# Minibinder design against acyloxyacyl hydrolase

The target was acyloxyacyl hydrolase from Pseudomonadota.

Target sequence: MYSKFIKSLSIVTLLLTSISTARSEGFTYSIGNFDHSDDKKKAAMFQLDYDSDRKLFGSPIGDFKPVIGFLLTEDKAKYGYAGVRIDYKLANNSILISPSFTPGVYGKGDGKDLGHAIEFKSQVRAALNLSPTANIGISYSHISNASLGNKNPGANNYSIGFQKNF

Starting binder: DDDDDDDDDEDSEEQKERSKLASKAFVKFVRLIAKALENGGLSPEEEKEAKRLLLFFMNLYFKGFQ

This is the structural model for those sequences.
């Protein structure tokens, strides 16, 4: 009678201890320029990302970990996405380089028409540790519908972001 | 002069099929990400599927760059 309860408690305890040891998990708050090279369509943007430390799968180039986030522009464009990142910690863990790839759904609002609701974002973040649980960095990203639409104008974005881990 | 149904139909049909495949793949991929977050990971079979879906998206993405 007690074995199922003990097994369930053990699983929950293991999951909780795994979460408590994950120091790469966190939120990144970013501000920047959406499609900065297009003088007529560029817009200020805000981006919020949640980085999970849970591994989706491994690979020779690193562990792919989940990213969920969204991006809003001053022109009310919206982009919600979910995908993967790899975290490369360099220089005795003082520098983070984090490439990511996030499929998502885009709505233009009053902003740039990207030619399809499905959009893919590739991003590289380079950050410096401020503490064991905080970093600040810059990001460059490209958004593309991968020619799923008749037009694929894309968007290139720069941002500055602060990450807090837990 | 009502001949506006030229050679564009083939490209439109191909794009329509690619969009359909991409939409289905996106729903599957989001579900796998949600499951990983919920359960703390994926099974070996689910890892294979997540890799397959990621490669599918990346092939679409980089083909679009040329």
């Amino acid at each position: 009678m007690y074995s199922k309860f003990i097994k369930s408690l053990s699983i929950v305890t293991l999951l909780l201890t795994s979460i408590s040891t994950a120091r790469s998990e966190g939120f990144t708050y970013s501000i920047g320029n959406f499609d900065h090279s297009d003088d007529k369509k560029k817009a200020a943007m805000f981006q919020l990302d949640y980085d999970s430390d849970r591994k989706l799968f491994g690979s020779p180039i690193g562990d792919f970990k989940p990213v969920i986030g969204f991006l809003l522009t001053e022109d009310k464009a919206k982009y919600g996405y979910a995908g993967v990142r790899i975290d490369y910690k360099l220089a005795n863990n003082s520098i983070l380089i984090s490439p990511s790839f996030t499929p998502g759904v885009y709505g233009k609002g009053d902003g740039k028409d990207l030619g399809h609701a499905i959009e893919f974002k590739s991003q590289v973040r380079a950050a410096l540790n401020l503490s064991p649980t905080a970093n600040i960095g810059i990001s460059y990203s490209h958004i593309s519908n991968a020619s799923l639409g008749n037009k694929n104008p894309g968007a290139n974005n720069y941002s500055i972001g602060f990450q807090k881990n837990f | 002069d009502d001949d506006d149904d030229d050679d564009d139909d083939e490209d439109s049909e191909e794009q329509k099929e690619r969009s359909k495949l991409a939409s289905k793949a996106f729903v599957k991929f989001v579900r796998l990400i949600a499951k990983a977050l919920e359960n703390g990971g994926l099974s070996p079979e689910e890892e294979k599927e997540a890799k397959r879906l990621l490669l599918f998206f990346m092939n679409l993405y980089f083909k679009g760059f040329q």

Every structure and outcome here reflects a computational prediction, and none was measured in a laboratory.

## Round 1: R18F

Binder R18, in helix 2, only grazed target S147 and L148. Replacing it with phenylalanine was predicted to be neutral, and the starting design remained the parent sequence. The ring merely brushed target L148, probably burying too little surface to matter.

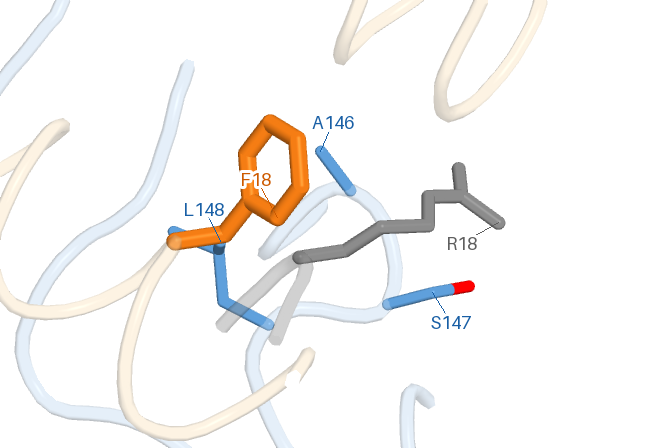
R18F is shown near target A146, S147 and L148, with the old side chain gray, the new one orange and target residues blue. Here and below, any dashes link polar atoms that lie close in one sampled model; some don't hold up in repeat predictions, and the text doesn't count them.

## Round 2: M58Y

In helix 3, binder M58 lay against target F101. With tyrosine there, predicted affinity decreased sharply. Y58 found no lasting contact, and binder Y61 stopped packing against target S122. A flexible methionine may fit beside F101 where a rigid, bulkier ring cannot.

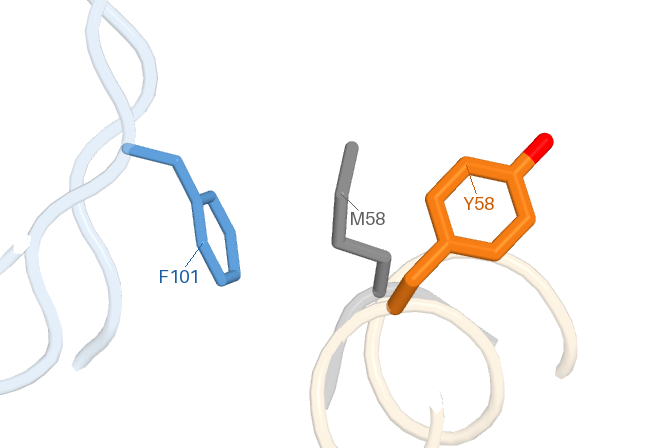
M58Y is shown with target F101.

## Round 3: A22P

Binder A22, in helix 2, rested on target L148. Proline left predicted affinity essentially unchanged and was not kept. It maintained that contact, although binder Q15 lost its hydrogen bond to the target G149 backbone. Proline usually strains a helix, but any cost here appeared small.

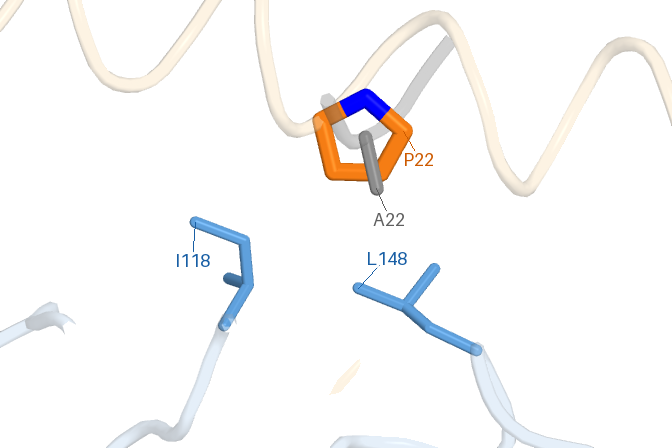
A22P is shown with target I118 and L148.

## Round 4: L37R and E47Y

Binder L37 in helix 2 touched target P66 and I68, while binder E47 in helix 3 met target L56 and F57. The pair of replacements was predicted to be strongly deleterious. The binder could no longer be placed reliably, so no new contacts could be assigned. Putting a charge against a nonpolar patch was a plausible cause, but the tyrosine could also have contributed.

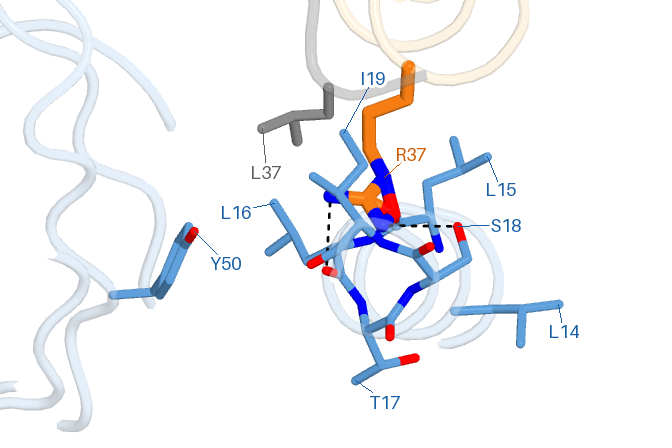
L37R is shown with target L14 through I19 and Y50.

## Round 5: D11L

Binder D11, in the loop before helix 2, had no persistent contact with the target. Predicted affinity increased with leucine, and this variant became the parent sequence. L11 settled against target G149, and the backbone of binder E10 gained a hydrogen bond to target N150, though binder L37 left target I68. Glycine leaves its backbone exposed, and leucine probably covered that surface better than a charged aspartate could, extending the interface along this target loop.

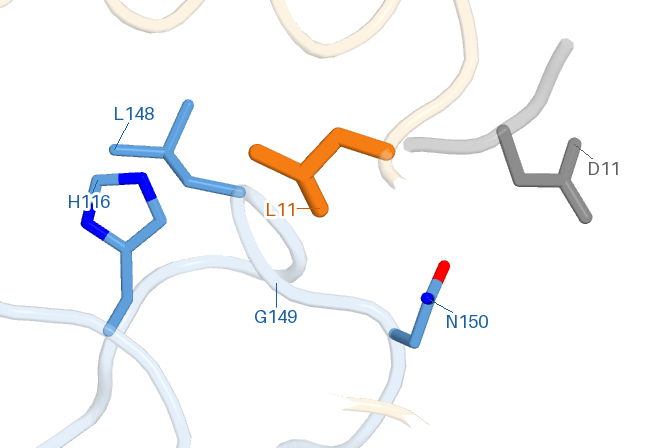
D11L is shown with target H116, L148, G149 and N150, with the old binder overlaid on the new pose.

## Round 6: M58Q and Y61F

Both positions lay in binder helix 3. M58 contacted target F101, while Y61 packed against target F101, F120, S122, H142 and S144 and hydrogen-bonded to S122. Together, the replacements were predicted to be deleterious. Q58 made no stable contact, and F61, lacking the hydroxyl, retained only target F101. The loss of either methionine's nonpolar packing or tyrosine's polar anchor could have been responsible.

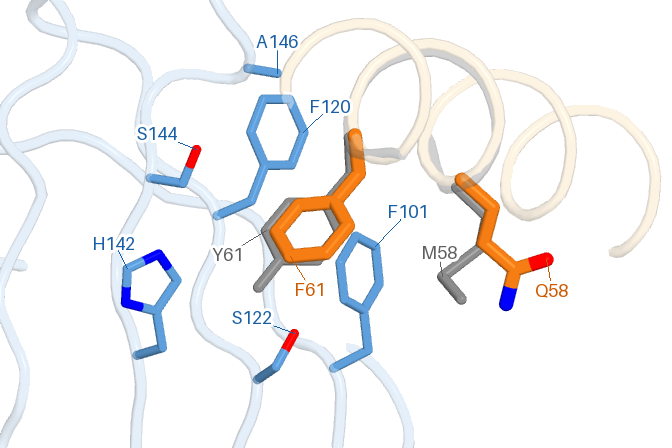
Y61F and M58Q are shown with target F101, F120, S122, H142 and S144.

## Round 7: F26Y

Binder F26, in helix 2, covered target P103, G104 and V105. Tyrosine was predicted to be neutral, so the parent sequence stood. Y26 stayed on P103 and G104 but lost V105. The ring apparently did the useful work on this flat stretch of strand, and the hydroxyl found no partner.

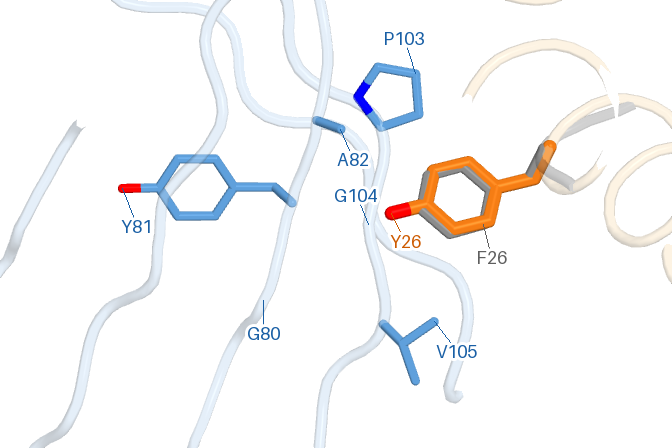
F26Y is shown with target G80 through A82 and P103 through V105.

## Round 8: A50Q and Y61Q

In helix 3, binder A50 touched target F57, and binder Y61 spanned the patch around target F101, F120 and S122. Predicted affinity held steady with glutamine at both positions, and neither was kept. Q50 still met target F57, although binder L54 lost that contact. Q61 gave up the ring's packing but hydrogen-bonded to target S144. That bond may have compensated, or Q50 may have offset a loss. In this combination, an aromatic residue at 61 was dispensable.

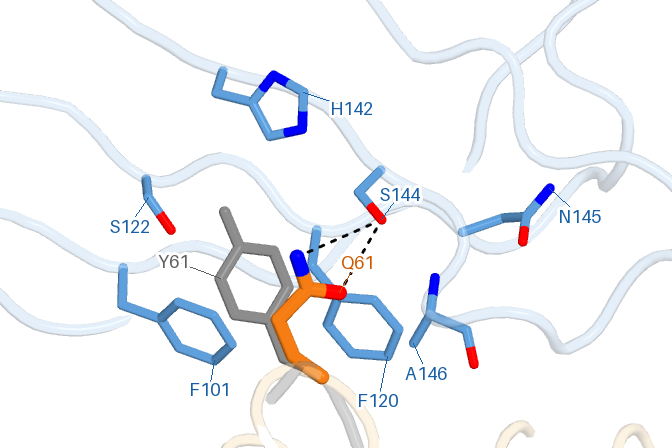
Y61Q is shown with target F101, F120, S122, H142 and S144.

## Round 9: Q15K and A36L

These replacements fell toward opposite ends of binder helix 2. In the parent sequence, Q15 hydrogen-bonded to target N150, and A36 scarcely reached target R54 and L56. The combination was predicted to be beneficial and became the new parent sequence.

K15 donated a hydrogen bond to the target G149 backbone, while L36 packed against target R54, K55, L56 and P66. Binder F29 gained target V84, and binder I33 took over target P66 from binder L37. Leucine probably filled space that alanine had left empty, and lysine's amine suited a backbone carbonyl, but their contributions were not separated.

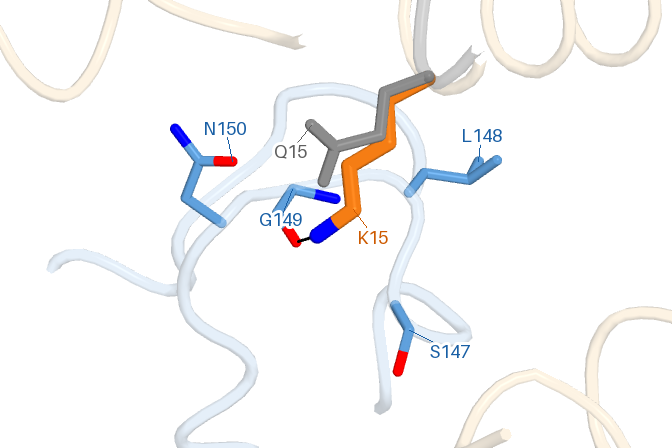
Q15K is shown with target S147 through N150.

## Round 10: F26W and K51M

Binder F26 sat on target P103, G104 and V105, and binder K51, in helix 3, lay along target F57. Predicted affinity decreased when both were replaced. W26 kept the old contacts, added target Y81 and hydrogen-bonded to the P103 backbone, while M51 still touched target F57. The contacts did not explain the decline, and neither replacement could be singled out.

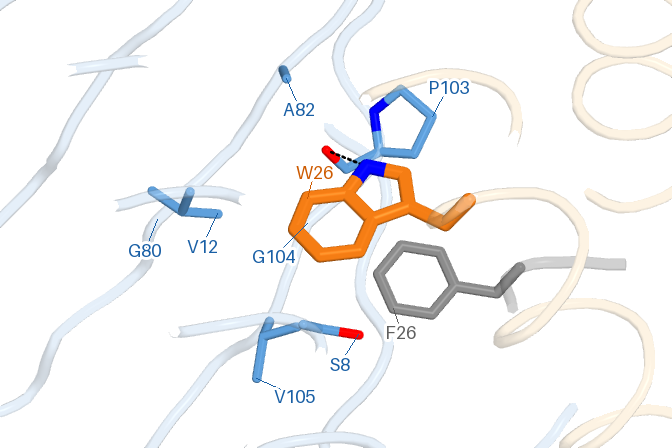
F26W is shown with target G80, A82 and P103 through V105.

## Round 11: L42A

Binder L42, in the loop between helices 2 and 3, leaned on target L56. Alanine was predicted to be highly deleterious. It hardly reached target K55 and L56. The binder also shifted: its F29 traded target V84 for A82, its I33 lost target P66, and its L36 lost target K55. Leucine thus seemed to brace the neighboring helix as well as making its own hydrophobic contact.

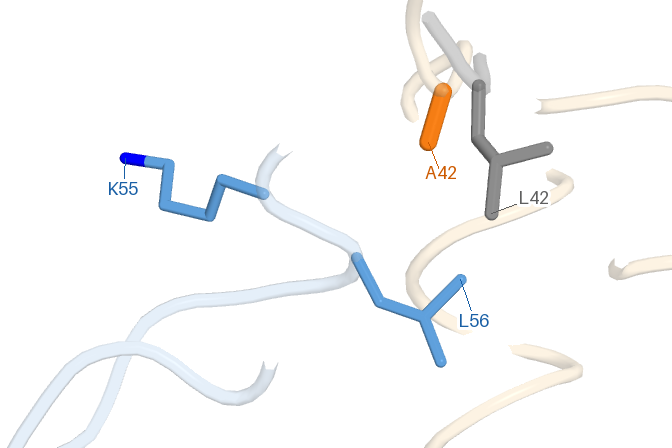
L42A is shown with target K55 and L56.

## Round 12: K15Q and K51G

Binder K15 hydrogen-bonded to the target G149 backbone, and binder K51 packed against target F57. Replacing both lysines decreased predicted affinity. Q15 returned to target N150, G51 made only marginal contact with target F57, and binder F29 lost target V84. Glycine removed a side chain and may have loosened helix 3, although the reversion at 15 could have shared the blame.

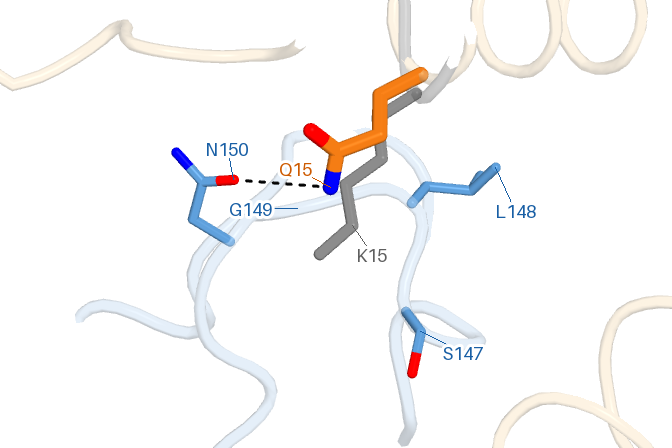
K15Q is shown with target S147 through N150.

## Round 13: E47Q

Binder E47 rested against target F57 in the parent sequence. Glutamine was predicted to be neutral and was not carried forward. Q47 preserved the contact, and binder I33 gained target L56. The similarly shaped side chains seemed interchangeable, suggesting that the negative charge mattered little.

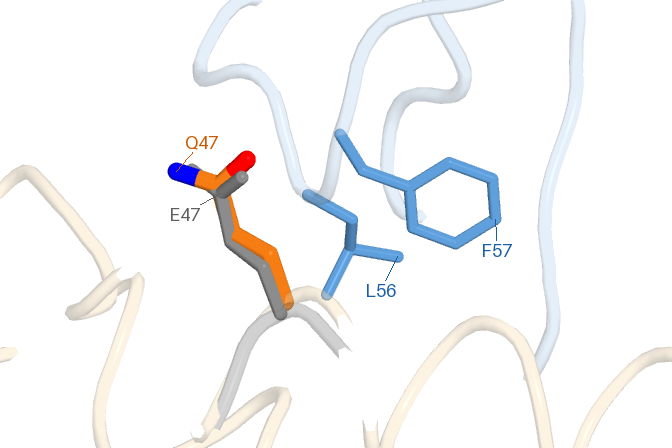
E47Q is shown with target L56 and F57.

## Round 14: K51F

Binder K51, lying along target F57, was replaced on its own with phenylalanine. Predicted affinity decreased. F51 still packed there, but binder E47 lost target F57 and binder F29 lost target V84. The ring may have disturbed nearby packing. Since the methionine and glycine variants also fared worse, albeit with other replacements, lysine's combination of a long chain and a charged tip may have suited this site.

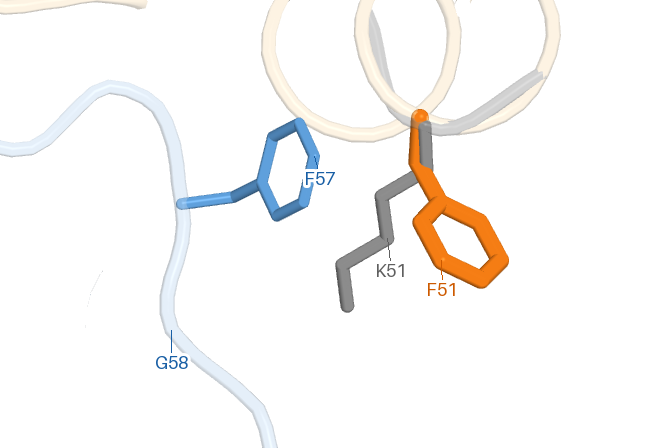
K51F is shown with target F57 and G58.

## Round 15: I33V and L36A

In helix 2, binder I33 contacted target P66, I68 and A82, and binder L36 covered target R54, K55, L56 and P66. Shortening both produced a large decrease in predicted affinity. V33 retained only I68, and A36 just skimmed R54 and L56. Binder F29 lost target V84, while binder A22 regained target L148. The smaller side chains probably left the area around target P66 underfilled, though the cost could not be divided between them.

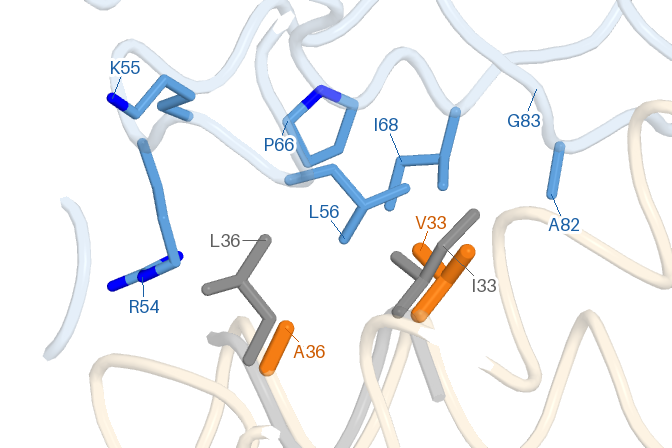
I33V and L36A are shown with target R54 through L56, P66, I68 and A82.

## Round 16: D7E

Binder D7, in helix 1, made no sustained contact with the target. Glutamate was predicted to be neutral, leaving the parent sequence in place. The longer acidic side chain also found no partner.

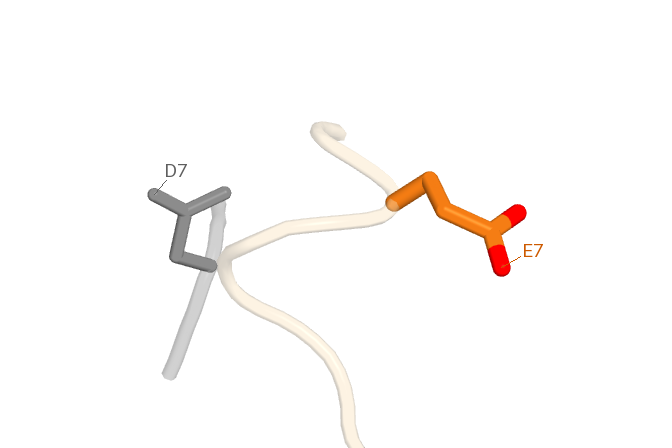
D7E is shown with the old binder overlaid on the new pose and no target residue near enough to draw.

## Round 17: D7L

The same unengaged binder aspartate was next replaced with leucine. Predicted affinity barely moved, and the replacement was not kept. L7 formed no lasting contact either, presumably because it had no target surface within reach.

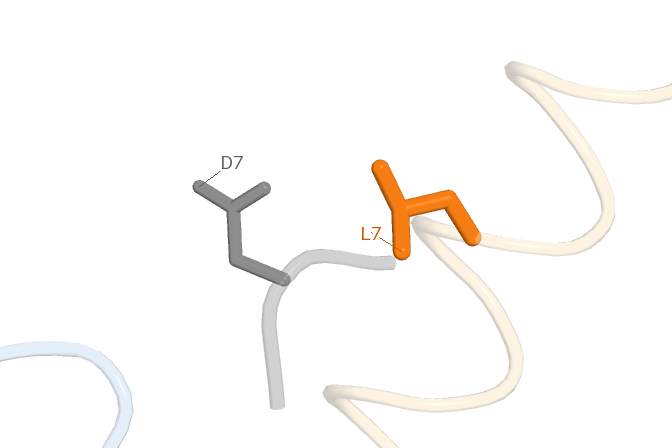
D7L is shown with the old binder superimposed on the new pose and no target residue close enough to appear.

## The final design and the target's preferences

The best design came from round 9 and carried D11L, Q15K and A36L. Its interface was modelled with confidence, and its predicted affinity was much higher than that of the starting binder.

Final binder: DDDDDDDDDELSEEKKERSKLASKAFVKFVRLIAKLLENGGLSPEEEKEAKRLLLFFMNLYFKGFQ

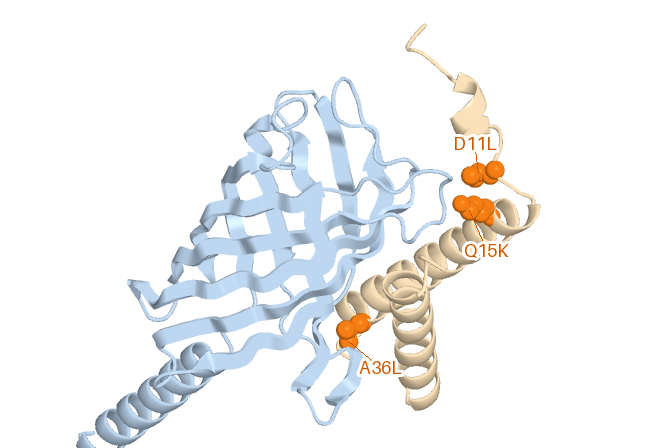
The final complex is shown with the target pale blue, the binder pale orange and the side chains that differ from the start as orange spheres.

The predictions favored broad hydrophobic coverage of the target's strands. Binder I33, L36 and L42 supplied substantial aliphatic side chains around target L56, P66 and I68. Binder F26 and F29 laid rings over target G104 and G83, with tyrosine tolerated at 26. Binder L54, F57 and M58 gathered around target F101, where position 58 did best as methionine, although 29, 54 and 57 were never varied.

Toward the edges, the predictions favored leucine at binder 11 against target G149 and lysine at binder 51 along target F57. Lysine at binder 15, bonding to the target G149 backbone, was favored in combination with L36. At binder 61, variants that kept a hydrogen bond to target S122 or S144 held up, making a polar group there a reasonable choice.

The predictions argued against shrinking binder 42 or the 33 and 36 pair, placing tyrosine at 58 or phenylalanine at 51, and combining L37R with E47Y. Added hydrophobic bulk brought no predicted gain at binder 7 or 18, where it found little or no target surface to cover.